Mutating an antibody against a plasmid stabilization protein

The antibody Fv considered here covers a lysine- and arginine-rich surface, made of strands and neighbouring loops, on a plasmid stabilization protein from Acetobacter orientalis. The structures are models rather than measurements, so every effect on binding is a prediction.

Target sequence: MTLRALYTLKFRPKAADAFNKLDKPKREQLAKKLQQRLLNPRVSSAQLRGDLAGLYKIKMKGIRAVYQVKDDEMILLVLVIDKRENDDVYK

Starting antibody: VH: QVQLKESGPDLVQPSQTLSLTCTVSGFSITEYVVHWVRQPPGKGLEWVGTLWKKGKTDYNSALKSRLSISRDTSKNQVFLKLSSLETEDTAMYYCTRNRGGTGLLDGFDYWGQGTSVTVSS VL: DIQMTQTTSSLSASLGDRVTFSCRASQDIILDLNWYQQKPDGTVKLLIFYADSLESGVPSRFSGSGSGTDYSLTIANLEQEDFATYFCQQTDQFPLTFGSGTKLEIK

The two are predicted to dock like this:
């Protein structure tokens, strides 16, 4: 039986604030995607390039999240939650 | 107001090097990602390459061996050089800005008017 | 490489019509789909980003939809300035790729 070390989910302060401000259905959906990603955080198709090289993305409707994998601490650190809002909120 | 403007020669010969300049105003090329896109006559849009905010580049693999993108941050200019020109490099060349300042790829929200380049002997 | 397919090269429509443009990706691009308008003079304008987000200054008669591999742009109540060529684009993976475009012509 082969066991993989499990990564722990953590948020940078601004990302935690953004996460907590999501409405409940979106917050639960993103949390579910992040929990799944903990099992295998280095997904090649999710790699970012250029200015964000070395980081990874998770995408869902209206939301993009950026995270860092920190192997020495065994954490997945959410750095940014990029929320897309309708015009009613920002007008 | 955000503006991008392409400049360079409109007629060049095969085997020469194309040199284009994108002059940018209304934002800094250190704060936004800039892309080059081209369009051959009667054809669709083709992504040429990307200049990231920190100066790194990514190139279309079909052009990579002949392509160089660089910048002068003090003049807010982006440069495209395409060597060993072929007649198939005839196109309208655009520079365009990536939406948002985060470094995440996004829609291209501002485009230059384009500059026409003909590669012909 | 991700190929973007717009199977219809041209559409004919009348003022006031509703039209829908289709775009298909060769693999799941997870909402990283943009739409552009190109006028006959060559000017290009972003209409829709991230599949369904309307760019600032774009009339609300434009809308985007879709997920996975299948995406659409809809223009309700066509106006004279809407007769142009429409391109989709994916930004999920490099190389960034565009569809071949669909030209909207006056009937």

Residues are numbered sequentially along each chain. At the start, CDR-H2 meets the target's Arg49 to Asp51 loop, CDR-H3 lies against Leu48, Leu52, Arg64 and Val66, and the light chain covers Lys57 to Arg64 and reaches Arg84. Each variant is compared with the template, the best design so far. Antibody residues are labelled heavy-chain or light-chain, and their unlabelled partners belong to the target.

The first mutation is heavy-chain Asp58Glu, in CDR-H2, where the aspartate forms a salt bridge with Arg49. The variant ranks about level with the template and is not kept. Glutamate retains the bridge and also packs against Arg49, suggesting that this flexible arginine accommodates either length of acid.

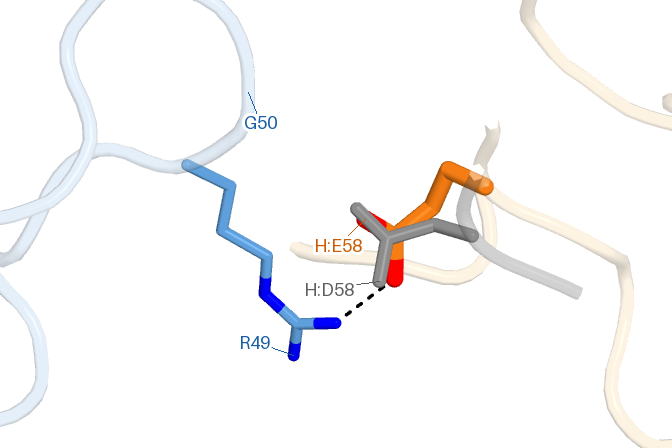
Heavy-chain Asp58Glu near Arg49 and Gly50, with the old side chain gray, the new one orange and target residues blue. Only one of the repeated predictions is pictured each time, with dashes for its possible hydrogen bonds; the text counts only contacts that most of the models share.

Heavy-chain Gly103Asp adds a side chain in CDR-H3, where glycine only grazes Asp51 and Leu52. This is expected to reduce affinity. The aspartate packs against both and hydrogen-bonds to the Asp51 backbone, but brings like charges together, while heavy-chain Trp52 and Lys53 lose their hold on Asp51. Repulsion and crowding probably outweigh the new bond.

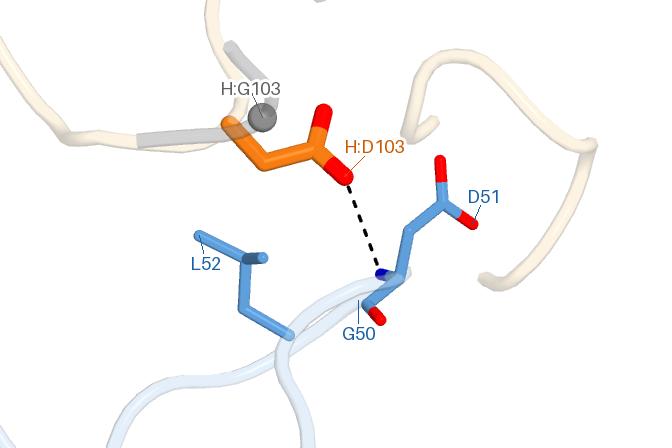
Heavy-chain Gly103Asp beside target Gly50, Asp51 and Leu52.

Light-chain Tyr50Ser removes a CDR-L2 ring that rests on Lys59, Gly62, Arg64 and Arg84 and hydrogen-bonds to the backbone of Met60 and Ile63. Predicted affinity is about unchanged, and tyrosine stays. Serine hydrogen-bonds to Arg84, and CDR-H3 trades its Arg64 contacts for new ones with Arg84 and Glu85. This rearrangement may compensate for the missing ring.

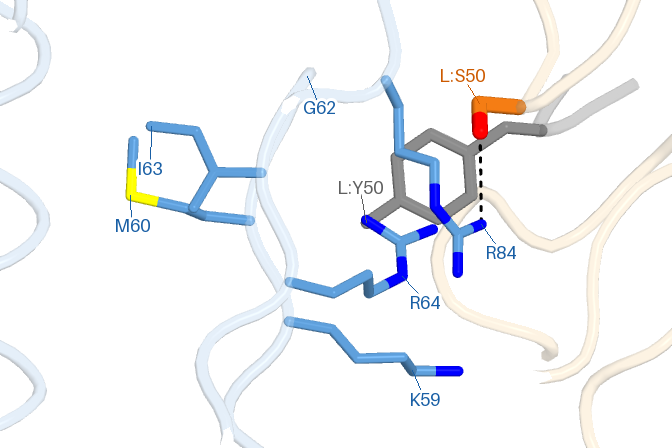
Light-chain Tyr50Ser with target Lys59 to Arg64 and Arg84.

Heavy-chain Asp58Tyr replaces the acid paired with Arg49 by a neutral aromatic residue. The variant is expected to be a much weaker binder. Its position on the target cannot be modelled reliably, so its contacts are unknown. Since glutamate is tolerated here, lost charge, added bulk or both are plausible causes.

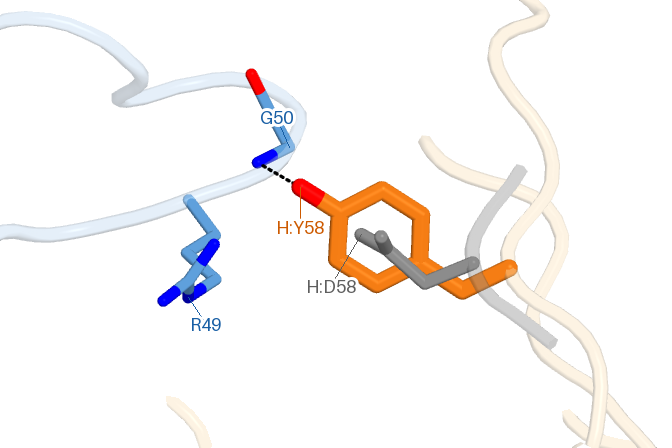
Heavy-chain Asp58Tyr near target Arg49 and Gly50.

Light-chain Asp52Glu lengthens a CDR-L2 acid that only brushes Lys61. This variant ranks better and becomes the template. Glutamate forms a salt bridge with Lys61, and the backbone of light-chain Leu54 gains a hydrogen bond to Asn86. The extra methylene probably brings the carboxylate within reach of the lysine.

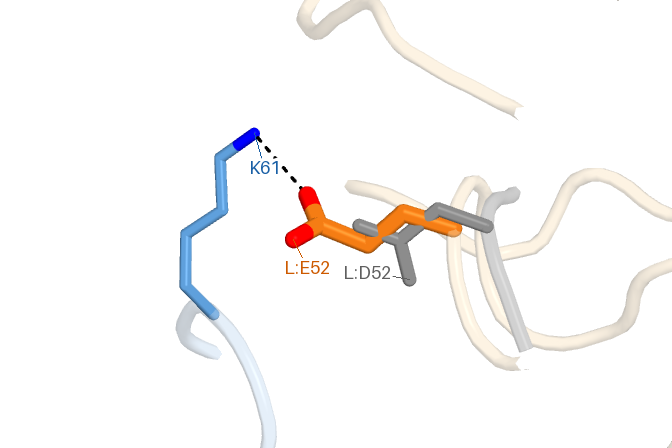
Light-chain Asp52Glu beside target Lys61.

Light-chain Leu54Val shortens the CDR-L2 residue whose backbone now bonds to Asn86. Little change in affinity is expected, so leucine remains. Valine packs against Asn86 without the hydrogen bond, which suggests that this bond contributes little or is easily replaced.

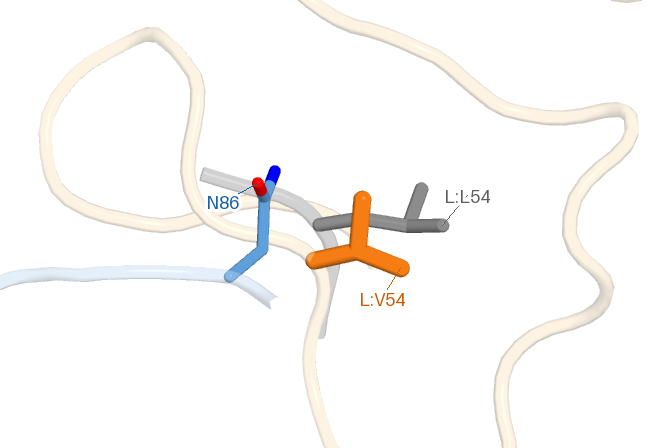
Light-chain Leu54Val beside target Asn86.

In CDR-H3, heavy-chain Arg99Lys alters a positive residue lying close to the equally positive Arg84. The ranking hardly moves, and the template stands. Lysine makes only marginal contact with Arg84. The original repulsion may be mild, although a swap that conserves charge is a limited test.

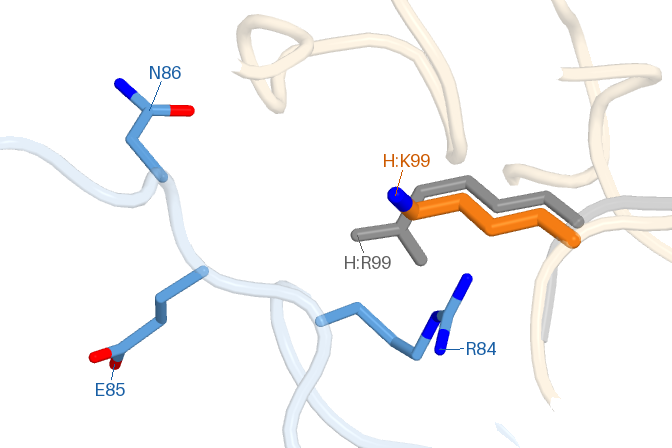
Heavy-chain Arg99Lys near target Arg84, Glu85 and Asn86.

Light-chain Phe94Tyr adds a hydroxyl to the CDR-L3 ring that packs against Arg49. The result is expected to be a weaker binder. Tyrosine packs against the same arginine, so the contacts do not explain the drop. One possibility is that the hydroxyl sheds water without finding a partner.

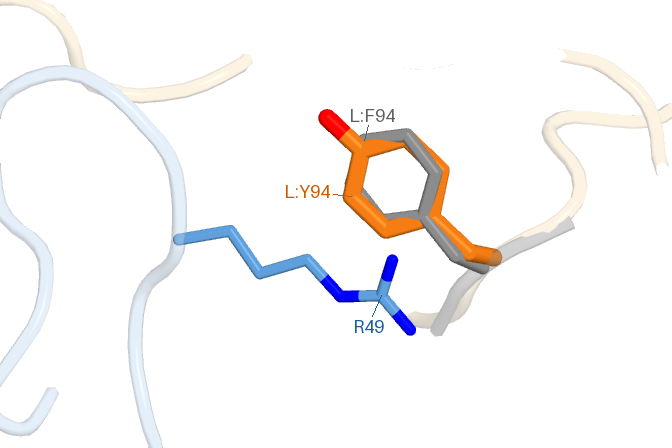
Light-chain Phe94Tyr against target Arg49.

Light-chain Leu54Arg puts a long, positive side chain on the residue that bonds to Asn86 through its backbone. It ranks alongside the template and is not adopted. The bond survives, light-chain Phe49 gains contact with Asn86, and heavy-chain Leu104 loses contact with Asp82. With valine also tolerated, the side chain here seems to matter little.

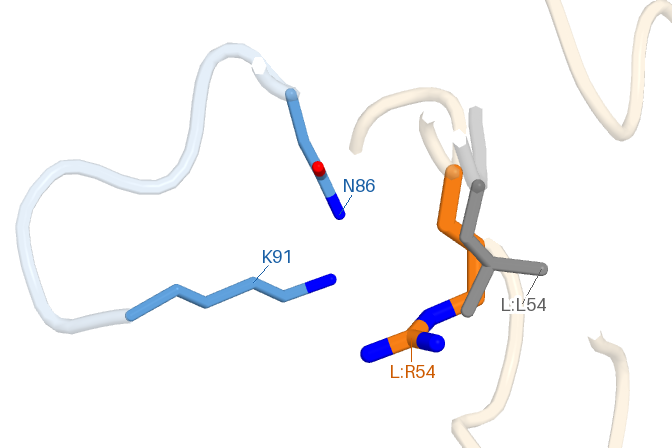
Light-chain Leu54Arg near target Asn86 and Lys91.

Light-chain Asp92His changes a CDR-L3 acid that forms salt bridges with Lys57 and Lys59 and a backbone hydrogen bond to Lys57. The mutation is expected to reduce affinity sharply. Histidine offers only a hydrogen bond to Lys59. Light-chain Asp32 also loses a bridge to Lys57, and light-chain Ile29 and heavy-chain Leu105 lose backbone bonds to Lys59 and Arg64, respectively. The negative charge probably anchors both lysines and steadies the surrounding network.

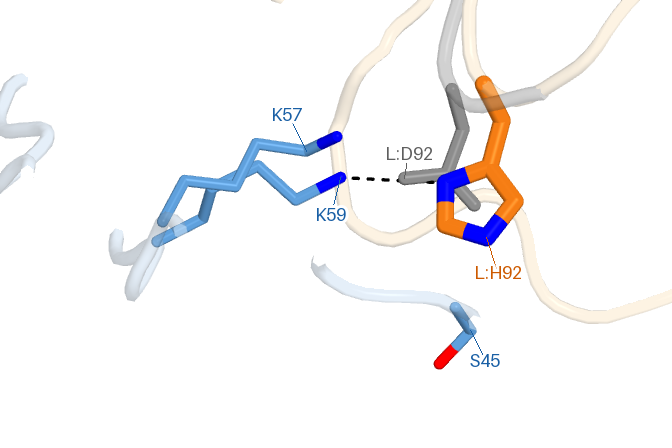
Light-chain Asp92His with target Ser45, Lys57 and Lys59.

Heavy-chain Leu104Phe enlarges the CDR-H3 side chain nestled among Leu48, Leu52, Arg64, Val66 and Asp82. This variant ranks far worse. Phenylalanine keeps only Arg64 and Val66, and the backbone bonds from heavy-chain Leu105 to Arg64 and light-chain Asp92 to Lys57 disappear. Both side chains are hydrophobic, so shape is the likely problem: a flat, rigid ring may not settle where branched leucine does.

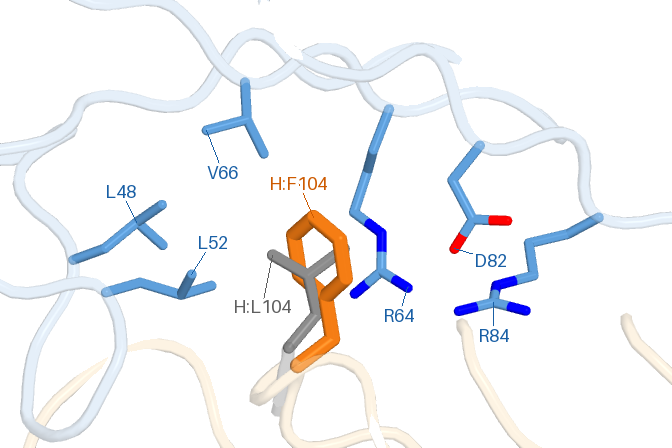
Heavy-chain Leu104Phe among target Leu48, Leu52, Arg64, Val66, Asp82 and Arg84.

Light-chain Ser56Ala removes a hydroxyl from a CDR-L2 residue that skims Asn86 and Asp88. Affinity is expected to stay about the same, and serine is retained. Alanine has no persistent target contact, consistent with a position on the rim of the interface.

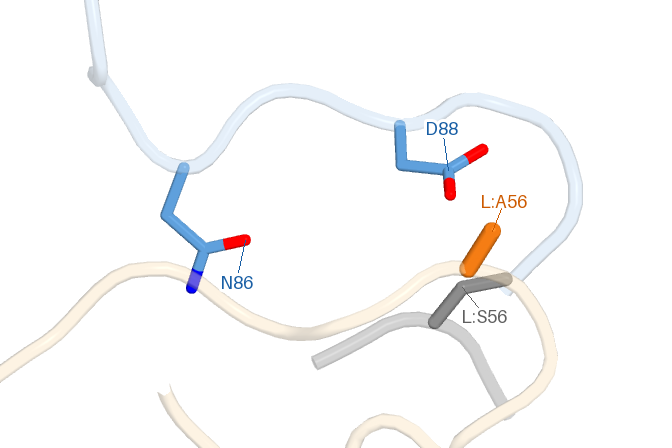
Light-chain Ser56Ala near target Asn86 and Asp88.

In CDR-L1, light-chain Ile30Trp replaces a residue that packs against Lys59 and bonds to it through the backbone. A much weaker binder is expected. Tryptophan preserves both contacts, but light-chain Ile29 loses its bond to Lys59, and light-chain Asp92 loses its hydrogen bond and salt bridge to Lys57. The bulky indole appears to disturb its neighbours, so a residue's own contacts can be a misleading guide.

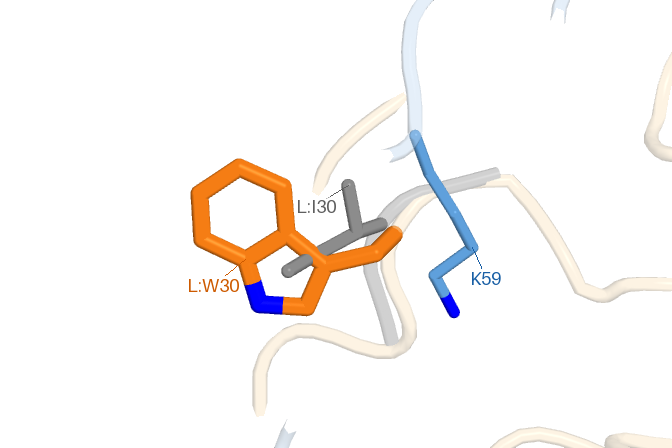
Light-chain Ile30Trp against target Lys59.

Light-chain Tyr50Gln revisits the ring that packs against Lys59, Gly62 to Arg64 and Arg84 and bonds to the Met60 and Ile63 backbone. It ranks far below the template. Glutamine scarcely reaches Arg64 and Arg84, heavy-chain Asp106 loses its bridge to Arg84, and light-chain Leu31 leaves Met60. Unlike serine, tested on the earlier template, glutamine seems to give up the ring's contacts without a compensating arrangement.

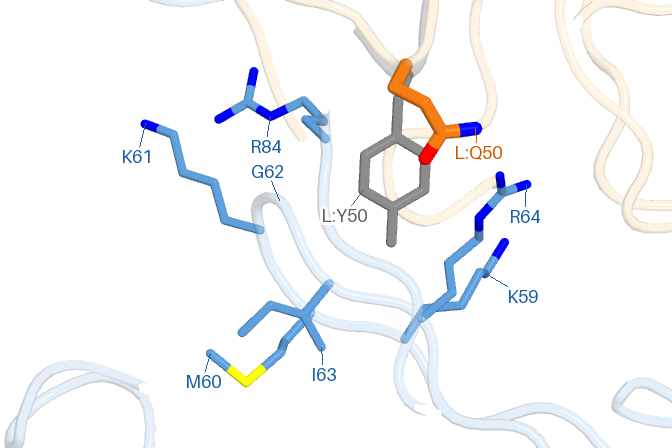
Light-chain Tyr50Gln with target Lys59 to Arg64 and Arg84.

Light-chain Leu31Tyr places an aromatic ring in CDR-L1, where leucine packs against Met60 and Lys61. The mutation is expected to enhance affinity and joins light-chain Glu52 in the new template. Tyrosine touches the same residues, while heavy-chain Leu104 loses contact with Asp82 and light-chain Tyr50 with Lys59. These changes do not explain the gain, though a broad ring may cover the long methionine and lysine side chains more fully.

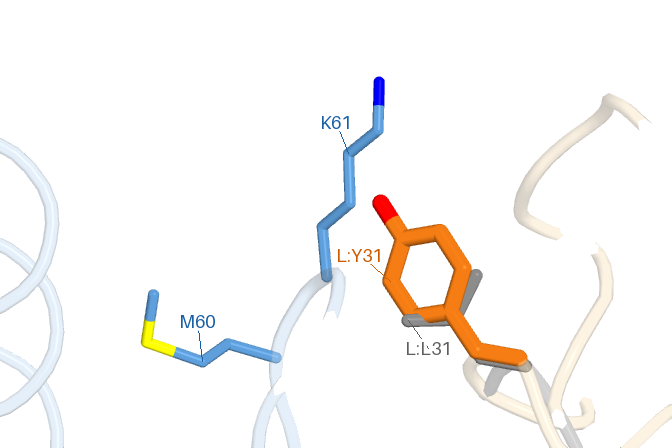
Light-chain Leu31Tyr against target Met60 and Lys61.

Light-chain Ser56Arg introduces a positive charge where serine lightly touches Asn86. The variant is expected to bind about as well as the template, which stays in place. Arginine merely brushes Asp87 and forms no salt bridge. As with alanine, the position seems too peripheral to matter.

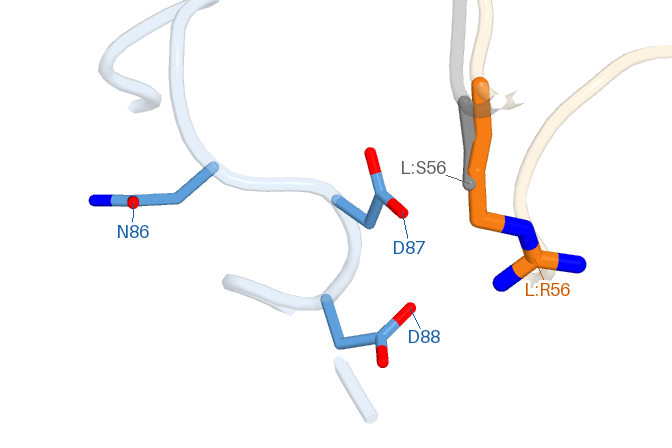
Light-chain Ser56Arg near target Asn86, Asp87 and Asp88.

Heavy-chain Tyr32Phe removes the hydroxyl from a CDR-H1 residue with no lasting target contact. It ranks much the same and is not carried forward. Phenylalanine also stays clear of the target, so there is probably little to gain or lose.

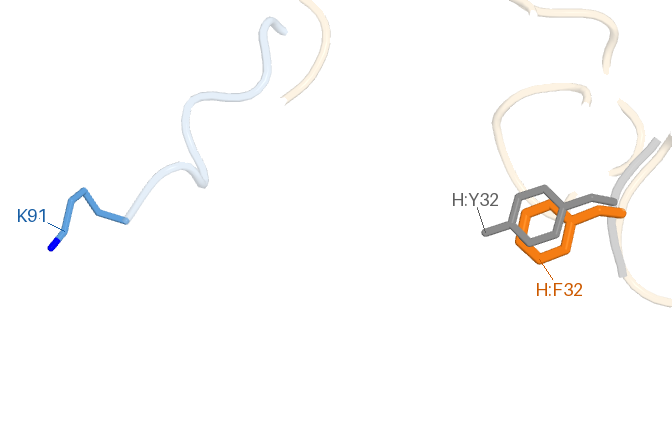
Heavy-chain Tyr32Phe with target Lys91.

The best design overall carries light-chain Leu31Tyr and Asp52Glu, both adjoining Lys61. It ranks better than the starting antibody, and its interface is modelled with confidence.

Final antibody: VH: QVQLKESGPDLVQPSQTLSLTCTVSGFSITEYVVHWVRQPPGKGLEWVGTLWKKGKTDYNSALKSRLSISRDTSKNQVFLKLSSLETEDTAMYYCTRNRGGTGLLDGFDYWGQGTSVTVSS VL: DIQMTQTTSSLSASLGDRVTFSCRASQDIIYDLNWYQQKPDGTVKLLIFYAESLESGVPSRFSGSGSGTDYSLTIANLEQEDFATYFCQQTDQFPLTFGSGTKLEIK

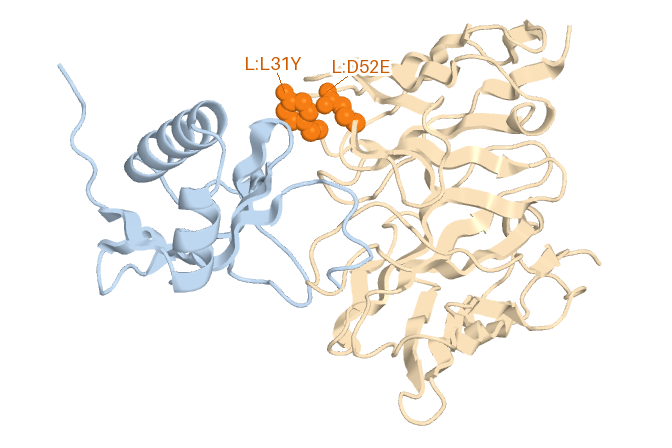
The final complex, with the target pale blue, the antibody pale orange and side chains that differ from the start as orange spheres.

For this target, the predictions favor acids placed within reach of its positive residues: light-chain Asp92 for Lys57 and Lys59, light-chain Glu52 for Lys61, and aspartate or glutamate at heavy-chain 58 for Arg49. Light-chain Asp32 and heavy-chain Asp106 extend that pattern to Arg64 and Arg84, though neither is tested by mutation. An added acid at heavy-chain 103, beside the target's own Asp51, is disfavored.

The packing positions call for particular shapes. The predictions favor leucine at heavy-chain 104 for the patch around Leu48, Leu52 and Val66, isoleucine at light-chain 30, tyrosine at light-chain 31 and phenylalanine at light-chain 94. Light-chain 50 suits tyrosine and can tolerate serine, but not glutamine. Avoid removing the acids at light-chain 92 and heavy-chain 58, or forcing large rings into light-chain 30 and heavy-chain 104. Light-chain 54 and 56 and heavy-chain 32 and 99 accept the substitutions tried, with no predicted gain.